# Substitutions in a minibinder against a hagfish E2 binding domain

The starting design was a 75-residue minibinder that laid two helices against the E2 binding domain-containing protein of Eptatretus burgeri. Every structure and binding effect described here was predicted by computation, not measured.

Target: MVFNDADGLYTYTYEAEQKEDCAACSQIPQDLTFPSSAKLQHVLNHLMESSALQMKCPAITATIHGRNKTLYMQTVASIEERTRPNLTKTLTELGLSDGQELAVADVTSPQTLLFRLCLKSGA

Starting binder: SPNPPLSPGEAAIRRAMIKAAEKILEKLYEIELKLDEEDKKGKSKLSKKEKKMIARILQAMQLAAISMLAMLYNQ

Predicted complex (target, then binder):
């Protein structure tokens, strides 16, 4: 939540000052918007390619129906191989509905980032 | 100032710690799959509260192990 974008969308834009890396605090999830037909691959691409994120070897997890689910983990090669088939599934096929929180970690930072999926209908 | 390079002994410890974190992650994933399989087969003996508590613990351990890998890679 740094800001920086005082587009007026966020509830506290200045948390402000030098604490952009304080992930030990409670995080407000960042919204990620995708069409409901999007695949997990599209989420992965955004995490790795966004200039603000640029994640390396990300691990994408979620709590679905009270259980921790590892949706994709590039961090450990054996787990990447086992979770790779999920990349071609849609977010809804994976059980991810609008409002689903994702916890994502990668090897560039010890910080876990929280996201919230915003799924838009195609039409 | 820049980080000094690791000594050979320090590099060996770093490699061992990386391998240990990867093994932890592999074990956690195996547990996740086993619990999922038990739920699908209706053989879980855990209450709803116990399942939620275990899910929180597994997630915390998983994220901690990934965070450890991140620190080891970025020394």
């Amino acid at each position: 939540m740094v800001f920086n974008d005082a587009d007026g969308l966020y509830t506290y834009t200045y948390e402000a000052e030098q604490k952009e890396d304080c992930a030990a605090c409670s995080q407000i999830p960042q919204d990620l918007t995708f069409p409901s037909s999007a695949k997990l691959q599209h989420v992965l691409n955004h995490l790795m390619e966004s200039s603000a994120l640029q994640m390396k070897c990300p691990a994408i997890t979620a709590t679905i129906h009270g259980r921790n689910k590892t949706l994709y983990m590039q961090t450990v090669a054996s787990i990447e191989e086992r979770t790779r088939p999920n990349l071609t599934k849609t977010l809804t096929e994976l059980g991810l509905s609008d409002g689903q929180e994702l916890a994502v970690a990668d090897v560039t930072s010890p910080q876990t980032l929280l996201f919230r999926l915003c799924l838009k209908s195609g039409a | 100032s820049p980080n000094p390079p690791l000594s050979p002994g320090e590099a060996a410890i770093r490699r061992a710690m990386i391998k240990a974190a990867e093994k932890i992650l592999e074990k956690l994933y195996e547990i996740e799959l086993k619990l999922d399989e038990e739920d699908k087969k209706g053989k879980s003996k855990l209450s709803k509260k116990e399942k939620k508590m275990i899910a929180r613990i597994l997630q915390a351990m998983q994220l901690a192990a990934i965070s450890m890998l991140a620190m080891l890679y970025n020394q």

On binder helix 1, Glu22, Leu25 and Glu26 gathered around target Val76, while Tyr29 rested against target Thr70, Ile79, Arg82 and Thr83. Glu32 hydrogen-bonded to target Thr70, and Asp36 and Asp39 formed salt bridges with target Lys69 and Arg67, respectively. Helix 2 crossed the target's strands, where Gln62 hydrogen-bonded to target Asn68 and Thr70, and ended at the target loop carrying Val107 and Pro110. Below, residues belong to the binder unless marked as the target's.

## Lysine 52 to isoleucine, alanine 70 to isoleucine

With these substitutions introduced, predicted affinity held steady, and the starting design was retained. Position 52 only grazed the target either way. The bulkier Ile70 kept target Val107 but lost target Ser109.

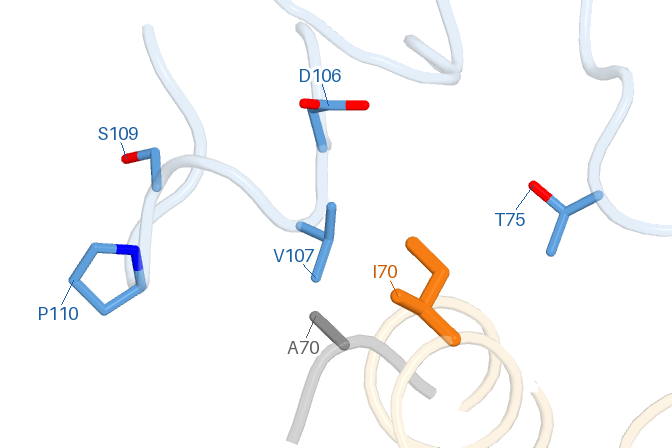
Alanine 70 to isoleucine near target Val107 and Ser109, with the old side chain gray, the new orange and target residues blue. The close-ups each come from a single predicted structure, whose polar contacts are dashed; the text follows the consensus of the predictions, so the two can differ.

## Tyrosine 29 to leucine, glutamate 32 to tryptophan, glutamine 59 to threonine, alanine 70 to tyrosine

This variant, modelled with the target, was seemingly a weaker binder. The pose shifted, and Tyr70 found new partners, including target Ala59 and Thr75. However, Leu29 retained only target Arg82, and Trp32 moved to target Arg67. Losses on helix 1 may have outweighed the gains.

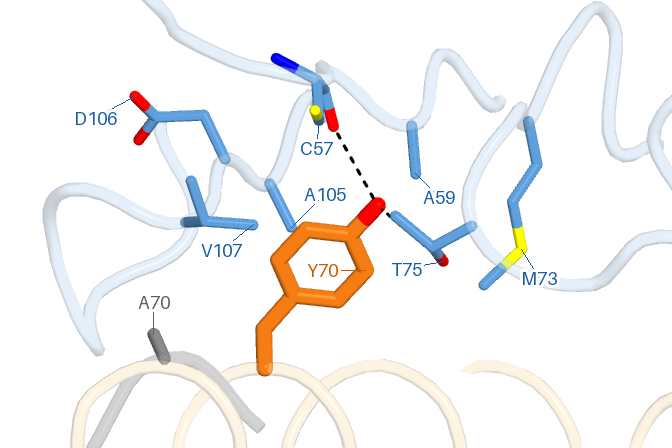
Alanine 70 to tyrosine near target Cys57, Ala59 and Thr75.

## Glutamate 32 to glycine, leucine 35 to lysine, glutamine 59 to leucine, methionine 71 to glutamate

This set is worth a look because it greatly impaired predicted binding. Leu59 gained packing, but Gly32 nearly lost contact and Glu71 left target Pro110. Lys35 placed a positive charge beside target Arg67, probably adding repulsion.

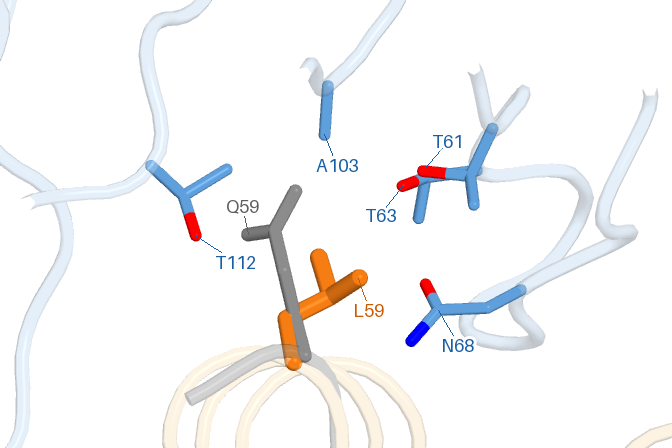
Glutamine 59 to leucine near target Thr61, Asn68 and Ala103, with the old binder laid onto the new pose.

## Glutamate 26 to lysine, glutamate 32 to asparagine

Predicted affinity after these substitutions was reduced. Lys26 lost the hydrogen bond to target Ser78, and Asn32 touched only target Asn68. Both changes removed negative charge, which plausibly suits a target face bearing Arg67, Lys69 and Arg82.

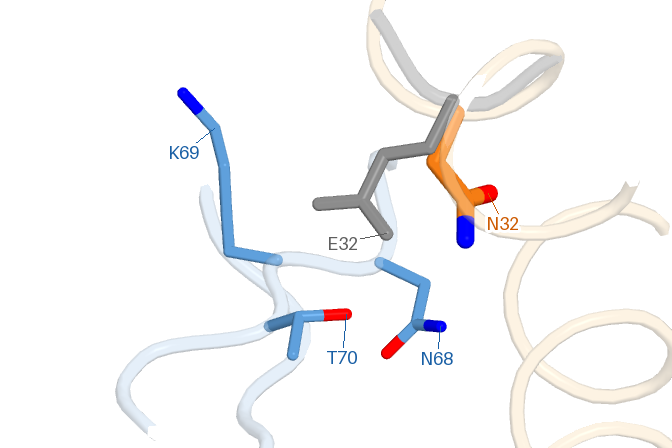
Glutamate 32 to asparagine beside target Asn68, Lys69 and Thr70.

## Leucine 25 to tyrosine, glutamate 32 to phenylalanine, glutamine 59 to valine, serine 67 to leucine

With these changes introduced, computed affinity fell sharply. The binder could not be placed reliably, so contacts cannot explain the loss.

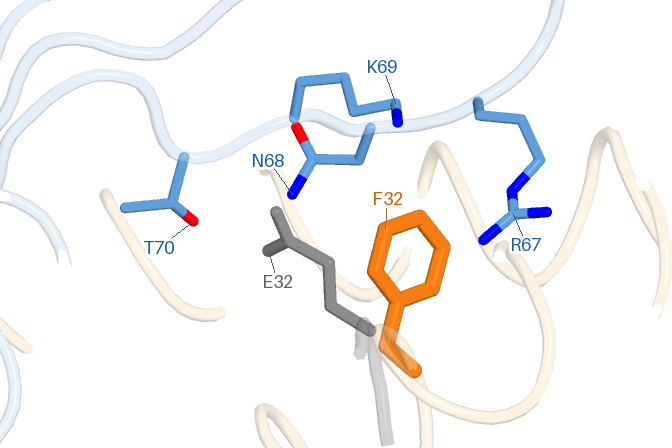
Glutamate 32 to phenylalanine near target Asn68 and Thr70, with the variant laid onto the earlier pose.

## Isoleucine 57 to methionine, serine 67 to glycine

Modelled in complex, this variant appeared to bind more strongly and became the best design so far. Position 57 made no lasting target contact, and Gly67 gave up serine's hydrogen bond to the backbone of target Pro110. Glu32 gained packing against target Asn68, but the contacts do not readily explain the improvement.

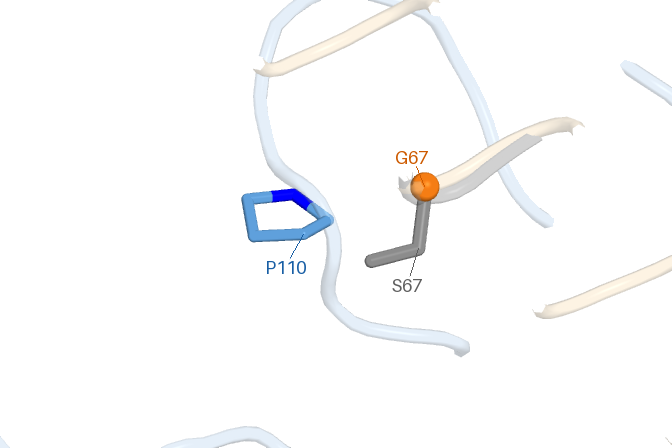
Serine 67 to glycine beside target Pro110.

## Tyrosine 29 to leucine, glutamate 30 to methionine, aspartate 39 to alanine, alanine 55 to glycine

This combination merits attention because it impaired predicted binding. Leu29 no longer reached target Thr70 or Thr83, and Gly55 lost its packing against target Arg67. The salt bridges from Glu30 to target Arg82 and from Asp39 to target Arg67 also vanished. Any of these losses could have contributed.

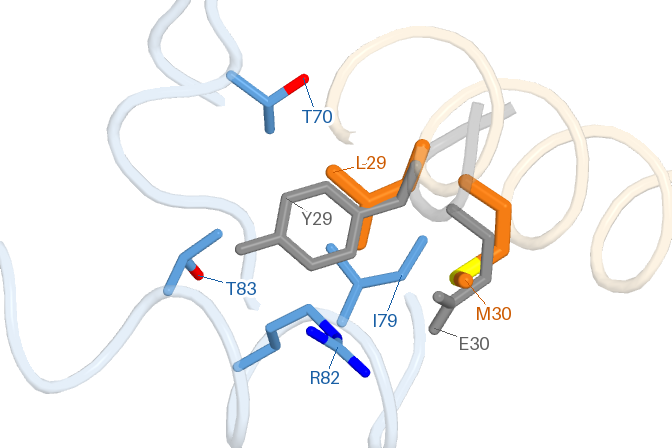
Tyrosine 29 to leucine and glutamate 30 to methionine near target Ile79 and Arg82.

## Arginine 14 to glutamine, glutamate 22 to glutamine, methionine 57 to isoleucine, tyrosine 73 to arginine

Expected affinity after these changes was lower. Positions 14 and 57 lay outside the interface, and Gln22 still met target Val76. The likelier cost was at the target loop, where Arg73 lost target Val107, Met71 lost target Pro110, and Asn74 lost its hydrogen bond to the backbone of target Val107.

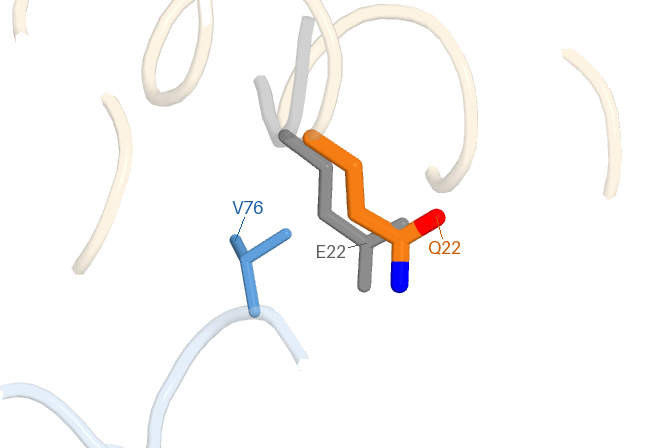
Glutamate 22 to glutamine beside target Val76.

## Glutamate 30 to tryptophan, lysine 51 to tryptophan

With both tryptophans introduced, predicted affinity stayed about level, and neither was kept. Trp30 forfeited the salt bridge to target Arg82, while Trp51 lay against target Arg67 without lysine's like charge. The effects may have cancelled, or both may have been small.

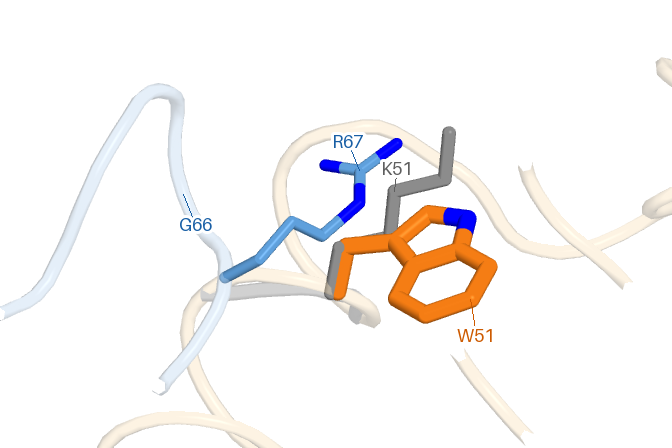
Lysine 51 to tryptophan near target Gly66 and Arg67, with the old binder laid onto the new pose.

## Tyrosine 29 to tryptophan, glutamate 30 to tyrosine, aspartate 36 to glutamate, lysine 51 to tyrosine

In the modelled complex, this design seemed a weaker binder. Trp29 and Glu36 kept their predecessors' partners, and Tyr51 still met target Arg67. Tyr30 lost the bridge to target Arg82, but the previous design had tolerated that, leaving the cause unclear.

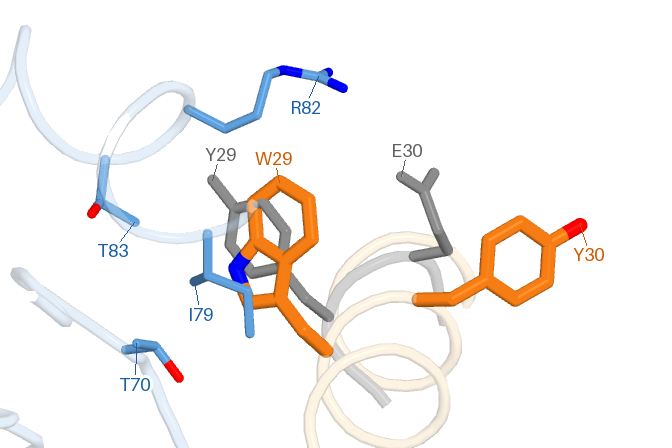
Tyrosine 29 to tryptophan and glutamate 30 to tyrosine near target Ile79 and Arg82.

## Leucine 25 to valine, glutamate 32 to aspartate, alanine 55 to leucine, glycine 67 to valine

These substitutions deserve a look because they severely weakened predicted binding. Val25 added target Met73, and Asp32 hydrogen-bonded to target Asn68 instead of Thr70. Leu55 and Val67 put more bulk against target Arg67 and Pro110, respectively. Crowding is possible, and valine favors helices poorly, but no single cause was isolated.

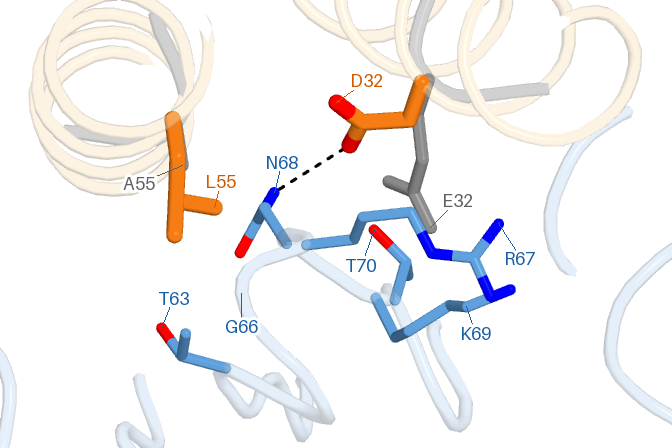
Glutamate 32 to aspartate and alanine 55 to leucine near target Arg67, Asn68 and Thr70.

## Glutamate 22 to lysine, lysine 52 to arginine, isoleucine 66 to valine, methionine 71 to isoleucine

Predicted affinity after these substitutions improved, making this the best design so far. Lys22, Arg52 and Ile71 kept the same neighbors, while the smaller Val66 added target Asp106 to Thr75 and Ala105. Leu25 also reached target Met73, and Glu32 gained a hydrogen bond to target Asn68, suggesting that the helices settled more snugly.

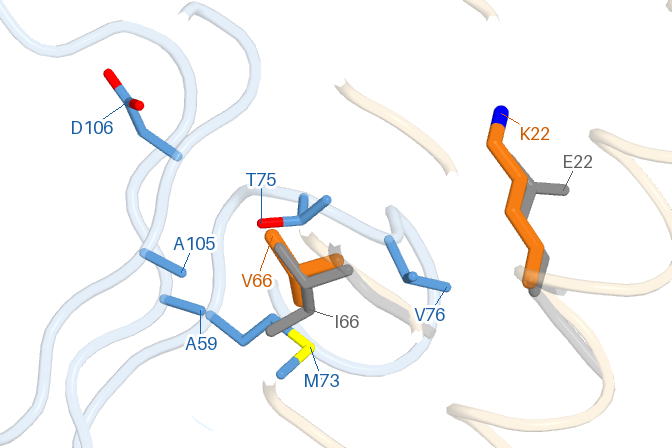
Isoleucine 66 to valine and glutamate 22 to lysine near target Val76, Ala105 and Asp106.

## Leucine 25 to phenylalanine, glutamate 32 to aspartate, glutamine 62 to arginine, alanine 70 to leucine

With this set introduced, predicted affinity fell steeply, and no dependable arrangement of the complex emerged. Larger side chains at 25, 62 and 70 may not have fitted, and arginine may have disrupted Gln62's hydrogen bonds.

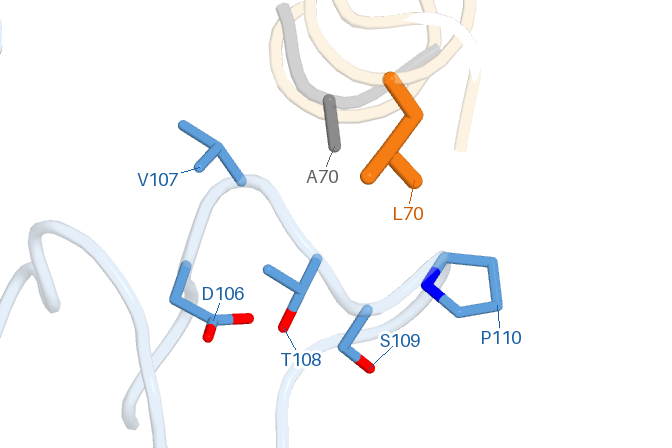
Alanine 70 to leucine near target Val107, Ser109 and Pro110.

## Glutamate 26 to methionine, lysine 51 to arginine, alanine 70 to isoleucine, asparagine 74 to threonine

As modelled, this variant was a far weaker binder. Met26 lost the hydrogen bond to target Ser78, and Thr74 lost the one to the backbone of target Val107. Arg51 bonded to the backbone of target His65 but remained near the like-charged target Arg67. Ile70 left target Ser109 and Pro110, although its earlier tolerance suggests it was not solely responsible.

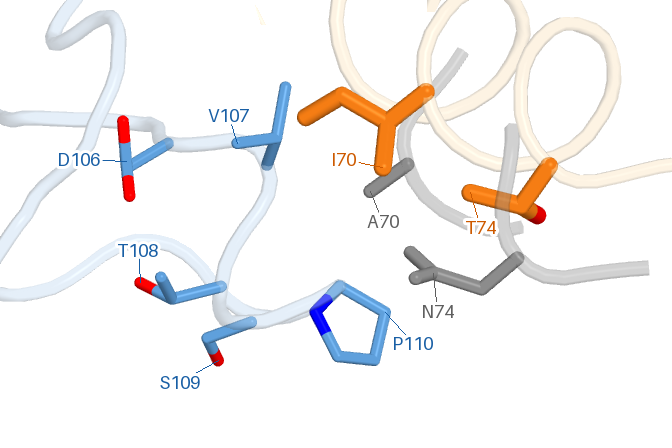
Alanine 70 to isoleucine and asparagine 74 to threonine along target Asp106 through Pro110.

## Tyrosine 29 to leucine, glutamate 32 to methionine, leucine 33 to asparagine, isoleucine 71 to valine

This design is instructive because it greatly reduced predicted binding. Leu29 held only target Ile79, and Met32 offered neither charge nor hydrogen bonds. Contacts at 33 and 71 were unchanged, so losing the ring and the acid seems the likelier explanation.

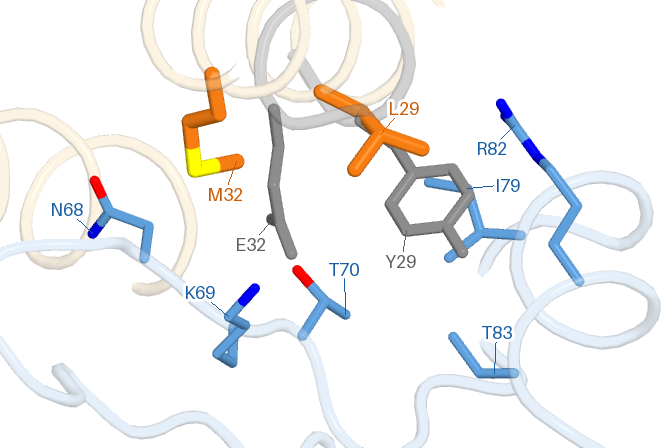
Glutamate 32 to methionine and tyrosine 29 to leucine near target Asn68, Thr70 and Ile79.

## Isoleucine 13 to methionine, lysine 22 to glutamine, lysine 23 to arginine, leucine 35 to proline

Computed affinity after these changes was reduced. Positions 13 and 23 stayed clear of the target, and Gln22 kept target Val76. Pro35 lost a faint contact with target Arg67, and Ala55 left target Asn68. Lacking a backbone amide hydrogen, proline may have distorted helix 1.

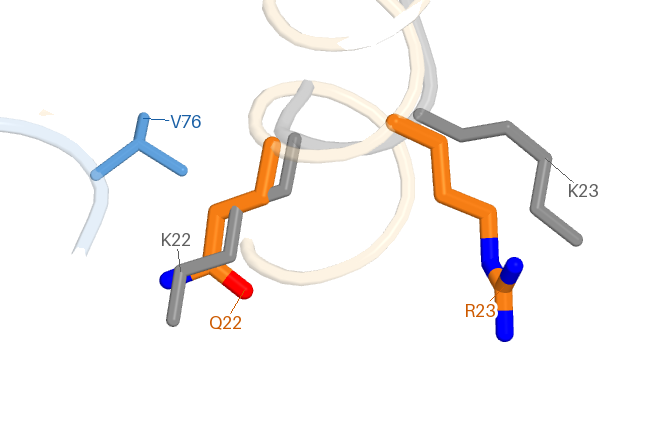
Lysine 22 to glutamine and lysine 23 to arginine with target Val76, the old binder laid onto the new pose.

## Leucine 25 to isoleucine, glutamate 32 to aspartate, alanine 65 to serine, leucine 69 to isoleucine

With these substitutions introduced, predicted affinity rose, and all were kept. Ile25 retained target Met73 and Val76, Ser65 stayed off the interface, and Ile69 skimmed it. The shorter Asp32 released target Lys69 and Thr70 but still bonded to target Asn68, so those released contacts were apparently dispensable. New packing of Leu63 against target Ala103 and Ala105 may have helped.

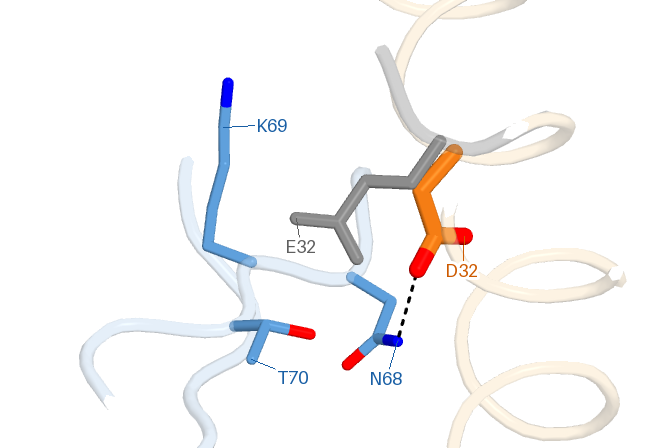
Glutamate 32 to aspartate beside target Asn68, Lys69 and Thr70.

## The resulting design and what the target wants

That last design was the best overall, predicted to bind far better than the start. It carried Lys22, Ile25, Asp32, Arg52, Met57, Ser65, Val66, Gly67, Ile69 and Ile71.

Final binder: SPNPPLSPGEAAIRRAMIKAAKKIIEKLYEIDLKLDEEDKKGKSKLSKKEKRMIARMLQAMQLASVGMIAILYNQ

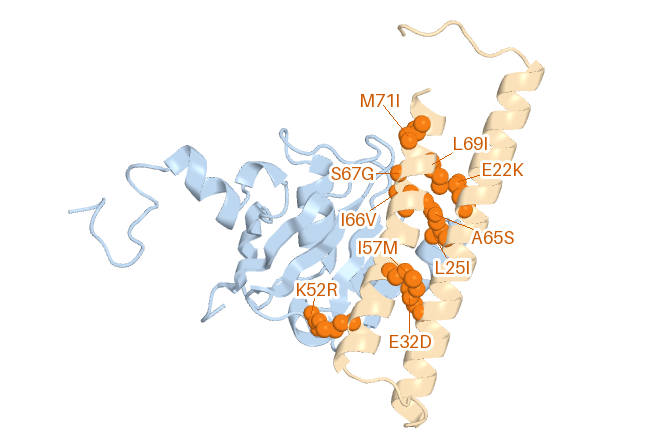
The final complex, with the target pale blue, the binder pale orange and side chains that differ from the start as orange spheres.

Because substitutions came in groups, single-position preferences are inferences. On helix 1, the predictions favor an aliphatic residue at 25 against target Met73 and Val76, glutamate at 26 for target Ser78, and tyrosine at 29 spanning target Thr70 and the neighboring target helix. They also favor acids at 32, 36 and 39 along target Arg67 to Lys69. Either acid could serve at 32, although aspartate also appeared in much poorer designs.

On helix 2, they favor Gln62 for hydrogen bonding, aliphatic residues at 63 and 66 over target Ala105, and small residues at 55, 67 and 70, with Ile71 and Tyr73 covering target Pro110 and Val107. They argue against leucine at 29, removing the acids at 26 or 32, lysine or proline at 35, and enlarging several closely packed side chains at once.